The target is a type II toxin-antitoxin system PemK/MazF family toxin from Janibacter melonis.

Target sequence: MSTGEVVWAWVPFEEDHRRGKDRPALVIGADGPWLLGLPMTSQDHDLDEAQERRAGRQWVDVGSGDWDRRRRRSEARLDRVVRLDPARVRRAGGTVDRAAYDAVLVALGAVRRGEPYDDDPV

Starting nanobody, numbered sequentially along the chain: QVKLEESGGGLVQAGGSLRLSCAASERLFSIGTRAWFRQAPGAEREFVAVIIPVIDTIYYADSVKGRFTISRDNAKVTVYLQMNNLKREDTAVYFCAVSRDILLDFKPEDFPYWGQGTQVTVSS

This is the structural model for those sequences.
């Protein structure tokens, strides 16, 4: 694993963890056999930033890179850390640059207390 | 470039105490994973203690729980290891290690930045 690497992973829906979809995730660390990831989305798929803030979701810009075919600006979700099986992820291409990665960890520290992850491993 | 500087090692009698310090050249590493490892002669590096400030979490190896305390100074990019009730088996070179990642499995190979180490020798 490389610092700031983006992977494609199946990420469960918050409302029903038996359901989910493939999406890019920013790898921020490890917990035993699991990778720790932040789900990512592109700016073009964000429907309403005000609605996301009202739902308590917090996002930080990570720039663009090879993980998105259309090279759209992407965001990482700060309020949901998922554990990912390294055998089940695929490299999405590229890494978030150092400055953006450091900003993610600073922002994560402002949001998070205590637990290092939010969901059961997938 | 990250530089790590350990200090505070030395010779101490069994039952005594030492306080190790590890200063880092960059403040941003105060938010990743800061760890102490140790290596006795002929042995592999073993995990001692870790602090992960971003999630406000501390872990210890079972062999040192209750005797060692890891802490940090937020005004300085410094992590401490207070070692009390030292035993002969605590004799080792103690290393400070840092990662920008959140590391919860404490493997030495996952840490990209290391200090040069400080010797702790516990006599009978």
């Amino acid at each position: 694993m490389s610092t700031g690497e983006v992977v494609w992973a199946w990420v469960p829906f918050e409302e029903d963890h038996r359901r989910g979809k493939d999406r890019p995730a920013l790898v921020i660390g490890a917990d035993g056999p699991w990778l720790l990831g932040l789900p990512m989305t592109s700016q073009d798929h964000d429907l309403d930033e005000a609605q996301e803030r009202r739902a308590g979701r917090q996002w930080v810009d990570v720039g663009s890179g090879d993980w998105d075919r259309r090279r759209r600006r992407s965001e990482a979700r700060l309020d949901r850390v998922v554990r990912l099986d390294p055998a089940r992820v695929r490299r999405a291409g590229g890494t978030v640059d150092r400055a953006a990665y450091d900003a993610v960890l600073v922002a994560l520290g402002a949001v998070r207390r205590g637990e290092p992850y939010d969901d059961d491993p997938v | 470039q990250v530089k790590l500087e350990e200090s505070g090692g030395g010779l101490v009698q069994a039952g005594g105490s030492l306080r190790l310090s590890c200063a880092a050249s960059e403040r941003l590493f105060s938010i990743g994973t800061r760890a102490w490892f140790r290596q006795a002669p002929g042995a592999e590096r073993e995990f001692v203690a870790v602090i992960i400030p971003v999630i406000d979490t501390i872990y210890y190896a079972d062999s040192v729980k209750g005797r060692f305390t890891i802490s940090r100074d937020n005004a300085k990019v410094t992590v401490y290891l207070q070692m009390n009730n030292l035993k002969r088996e605590d004799t080792a070179v103690y290393f400070c290690a840092v990662s920008r990642d959140i590391l919860l499995d404490f493997k030495p190979e996952d840490f990209p930045y290391w200090g040069q180490g400080t010797q702790v020798t516990v006599s009978s």

All structures and binding outcomes here are computed predictions; none comes from an experiment.

## Mutant 1

The binder changes F to L at position 29 and V to I at position 54, and computed binding goes down. F29 in CDR1 has no consistent target contact, while V54 in CDR2 rests against the target's helix at L108 and G109. Isoleucine may crowd that spot, but the mutant cannot be placed reliably and neither mutation is isolated.

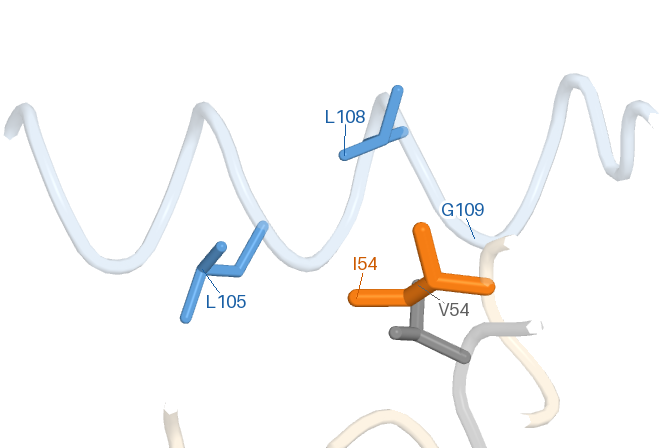
V to I at position 54 near target L105, L108 and G109, with the old side chain gray, the new one orange and target residues blue. Here and below, any dashes link polar atoms that lie close in one sampled model; a bond that most other predictions lack is treated as absent in the text.

## Mutant 2

V to I at position 54 is paired with D to E at position 101, and the predicted effect is negative. D101 in CDR3 hydrogen-bonds to target T3 and Y101 and touches target I28. Glutamate keeps the charge but reaches farther, which may spoil that fit. The modelled pose is too uncertain to tell.

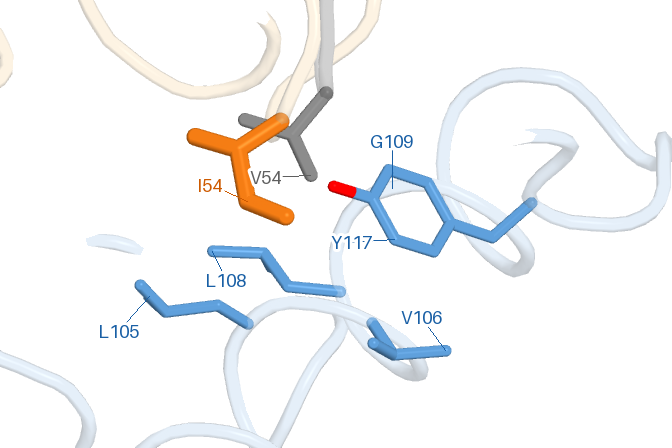
V to I at position 54, beside target L105, L108 and G109.

## Mutant 3

V to D at position 54 with L to I at position 103 gives a poorer predicted binder, with no dependable pose. Aspartate would bring a charge against the target's nonpolar L108, which is usually costly. L103 in CDR3 only grazes target A30, but its replacement could also contribute.

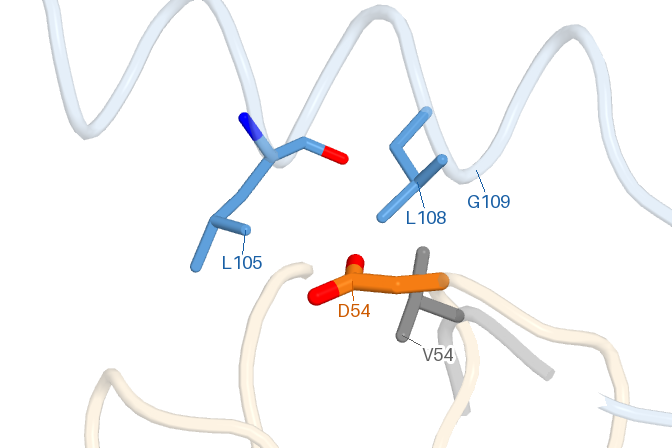
V to D at position 54, near target L108 and G109.

## Mutant 4

With L to F at position 103 alone, computed binding goes down. The aromatic replacement leaves the model unsure where the binder sits. Leucine's faint contact with target A30 does not explain this sensitivity.

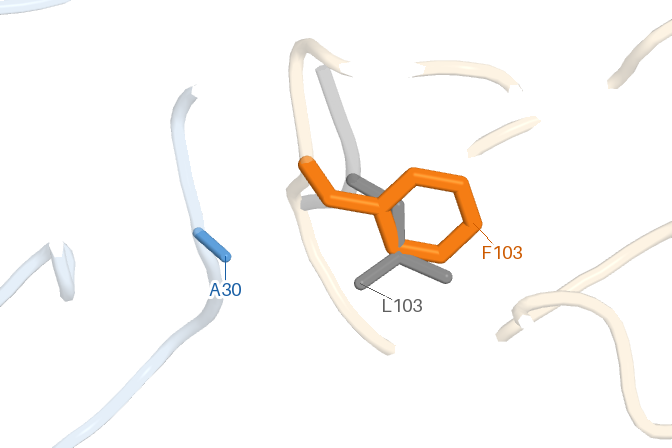
L to F at position 103, with target A30.

## Mutant 5

The mutations are R to L at position 100 and L to V at position 104, and their predicted effect is negative. In CDR3, R100 forms a salt bridge with target D102, though it also lies against the like-charged target R98. L104 hydrogen-bonds through its backbone to target A30 and touches target D31 and P116. No clear pose emerges, but leucine cannot make the salt bridge, and valine may be too short.

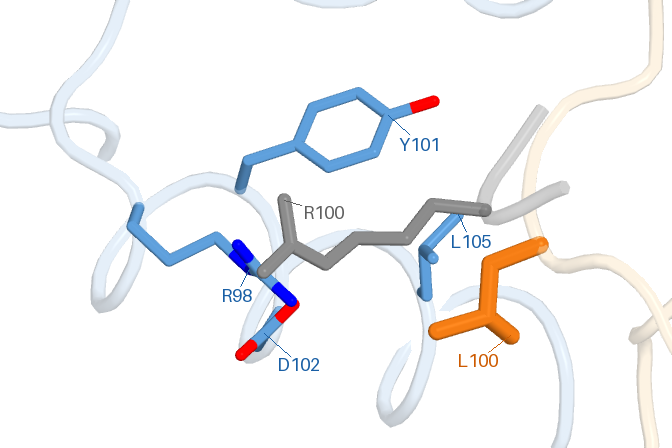
R to L at position 100, among target R98, Y101 and D102.

## Mutant 6

L to Q at position 28 and L to W at position 103 make a poorer predicted binder. L28 in CDR1 leans on target D102, and L103 just brushes target A30. Either the added polarity or the added bulk could be responsible; there is no trustworthy pose to inspect.

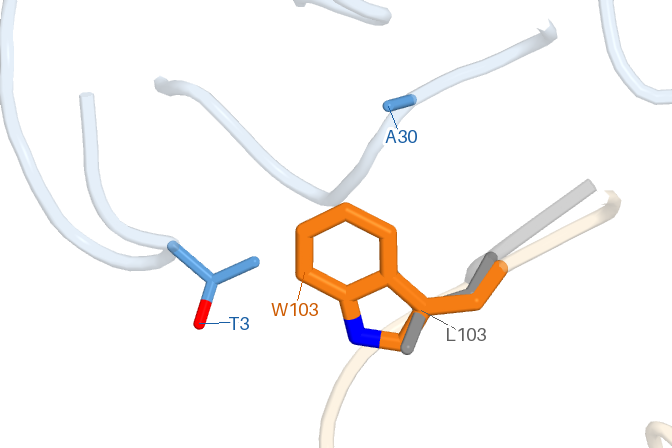
L to W at position 103, with target T3 and A30.

## Mutant 7

After I to T at position 31 and I to V at position 102, computed binding goes down. I31 in CDR1 covers the target's helical L105 and V106. I102 in CDR3 pairs its backbone with target strand residues I28 and A30, while its side chain meets target L36. The new pose is unresolved, but both mutations trim nonpolar surface, plausibly loosening the fit.

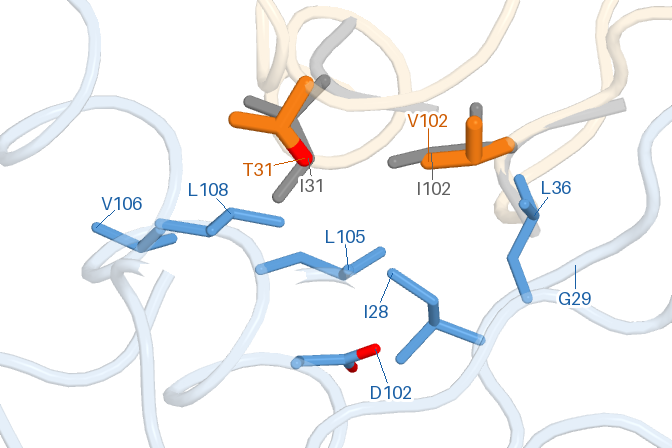
I to V at position 102 and I to T at position 31, with target L36, L105 and V106.

## Mutant 8

The single mutation is D to G at position 101, and computed binding goes up sharply. Aspartate's hydrogen bonds to target T3 and Y101 disappear, and glycine only skims those residues and target I28. Meanwhile, binder R100 gains a backbone hydrogen bond to target Y101. Removing the side chain may let CDR3 settle more closely, so a hydrogen-bonding residue is not automatically an asset. This mutant becomes the running best.

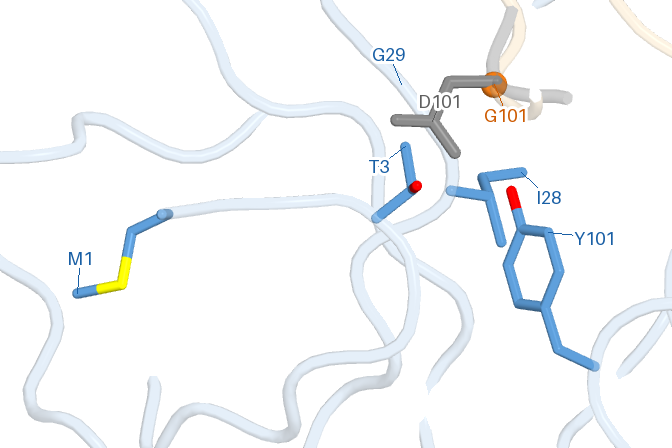
D to G at position 101, near target T3, I28 and Y101.

## Mutant 9

I to E at position 55 with L to M at position 103 yields a much poorer predicted binder. In the running best, I55 in CDR2 lies against target R112, and L103 now rests on target G29 and A30. Glutamate could in principle pair with the arginine, but no convincing pose forms. Lost nonpolar contact at either position may matter.

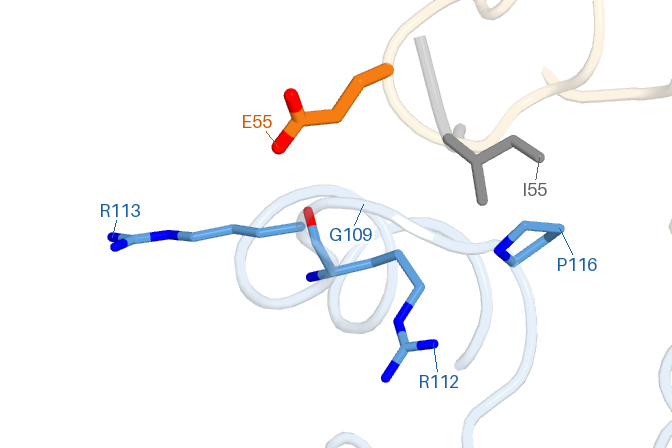
I to E at position 55, overlaid on the earlier pose near target R112 and P116.

## Mutant 10

For T to R at position 57, the predicted effect is strongly negative. T57 in CDR2 has no lasting contact to lose, and the arginine mutant cannot be positioned with confidence. The contacts offer no explanation.

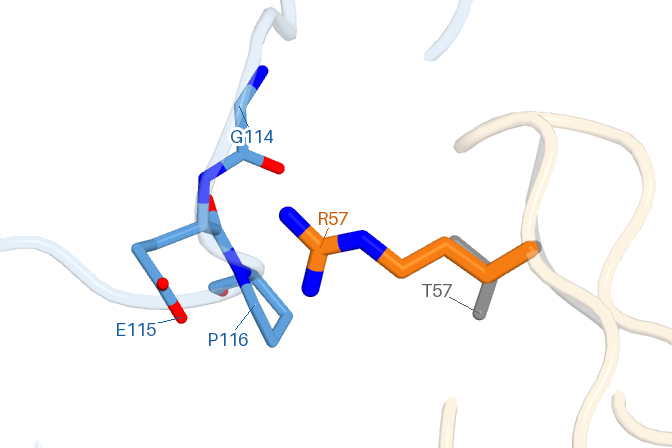
T to R at position 57, overlaid on the earlier pose near target G114, E115 and P116.

## Mutant 11

With E to I at position 26 and I to Q at position 102, computed binding goes down steeply. E26 in CDR1 forms a salt bridge with target R98, which isoleucine cannot do. Glutamine could keep the backbone bonds of I102 but would set a polar group against target L36. Either might explain why the pose becomes uncertain.

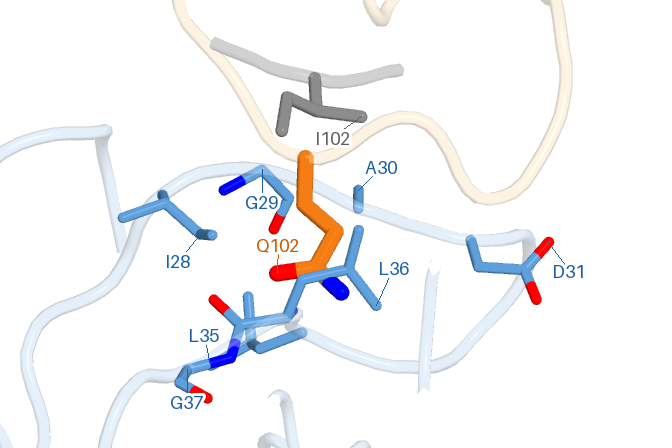
I to Q at position 102, overlaid on the earlier pose near target I28, A30 and L36.

## Mutant 12

L to K at position 103 and D to E at position 105 have a large negative predicted effect. Lysine brings charge where leucine covers target G29 and A30. D105 in CDR3 hydrogen-bonds to the backbone of target G32, and the longer glutamate may overshoot. Without a reliable pose, both ideas remain inferences.

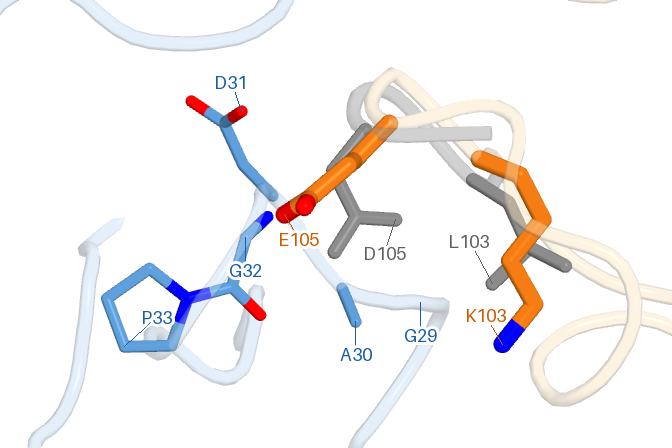
D to E at position 105 and L to K at position 103, beside target G29, A30 and G32.

## Mutant 13

V to T at position 54, combined with D to E at position 105, makes a far poorer predicted binder, again without a settled pose. V54 now sits against target L105 and L108, where threonine's hydroxyl may be unwelcome. Glutamate again may disturb the bond to target G32, though it is never tested alone.

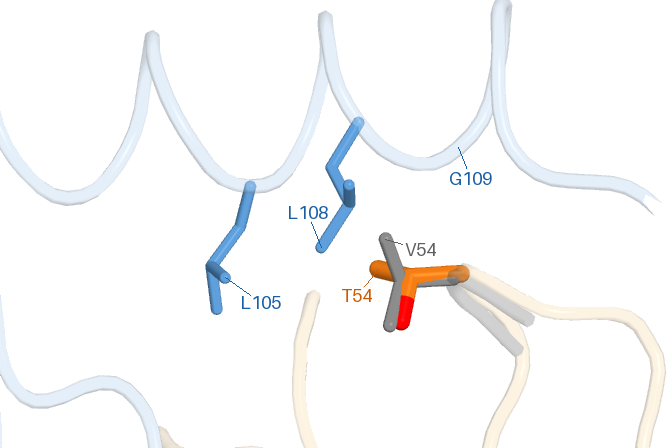
V to T at position 54, overlaid on the earlier pose near target L105 and L108.

## Mutant 14

With I to L at position 55 and R to Y at position 100, computed binding goes up. L55 does not hold isoleucine's contact with target R112. Y100 keeps the backbone hydrogen bond to target Y101, and both lies against and hydrogen-bonds to target R98. Relief of the repulsion between two arginines is a plausible reason, although the mutations are not separated. Both enter the running best.

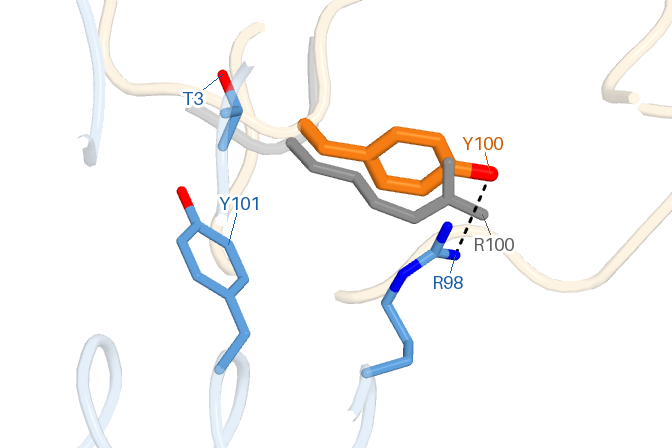
R to Y at position 100, with target T3, R98 and Y101.

## Mutant 15

T to R at position 57 returns alongside D to N at position 110, and the predicted effect is positive. Unlike threonine, R57 reaches the target, hydrogen-bonding to the backbone of its loop residue G114. Binder L104 also gains contact with target Y117. Position 110 in CDR3 makes no regular contact before or after. Since the arginine alone fares badly in mutant 10, its value may depend on N110, L55 or Y100. Both mutations are kept.

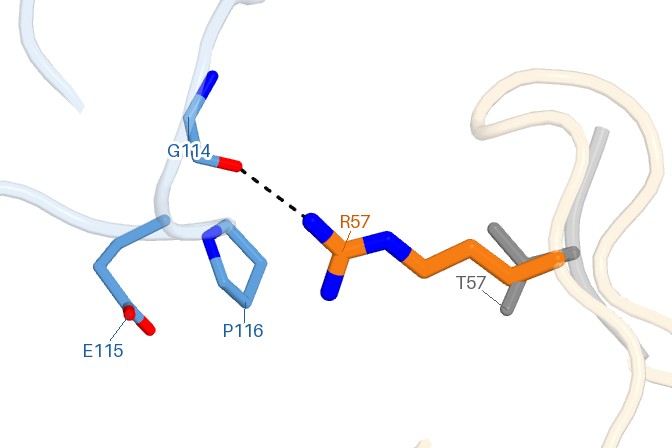
T to R at position 57, beside target G114, E115 and P116.

## The overall best

Mutant 15 carries L55, R57, Y100, G101 and N110. It is a far better predicted binder than the start, with a moderately confident interface.

Final sequence: QVKLEESGGGLVQAGGSLRLSCAASERLFSIGTRAWFRQAPGAEREFVAVIIPVLDRIYYADSVKGRFTISRDNAKVTVYLQMNNLKREDTAVYFCAVSYGILLDFKPENFPYWGQGTQVTVSS

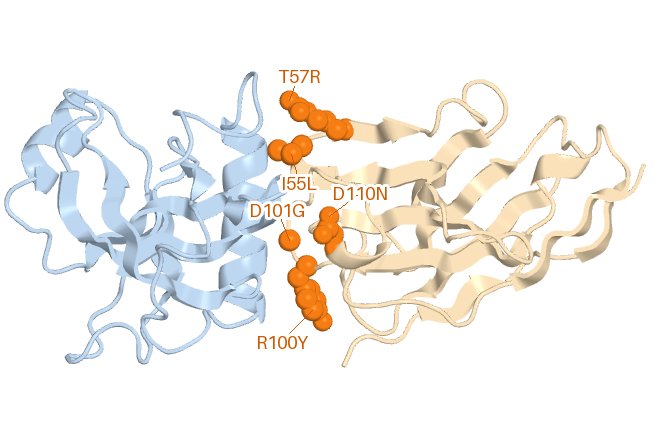
The final complex, with the target pale blue, the binder pale orange and side chains that differ from the start as orange spheres.

## What this target wants

The predictions favor a CDR3 whose backbone pairs with the target strand at I28 and A30, through binder I102 and L104. Their nonpolar side chains cover target L36, and L104 also reaches target D31, P116 and Y117. Glycine at binder position 101 is the clearest single gain. Beside it, an uncharged tyrosine at 100 appears to suit target R98, and the short D105 fits against target G32.

Binder I31 and V54 supply nonpolar contact with the target helix around L105. In the final model, binder L55 touches target R112 and binder R57 bonds to target G114, though that arginine is tolerated only in company with other mutations.

The predictions discourage acidic side chains at binder position 101 and replacing L103, even with another nonpolar residue. Changing V54, shrinking or adding polarity to I102, and lengthening D105 also look unfavorable, but those mutations are only tested in pairs.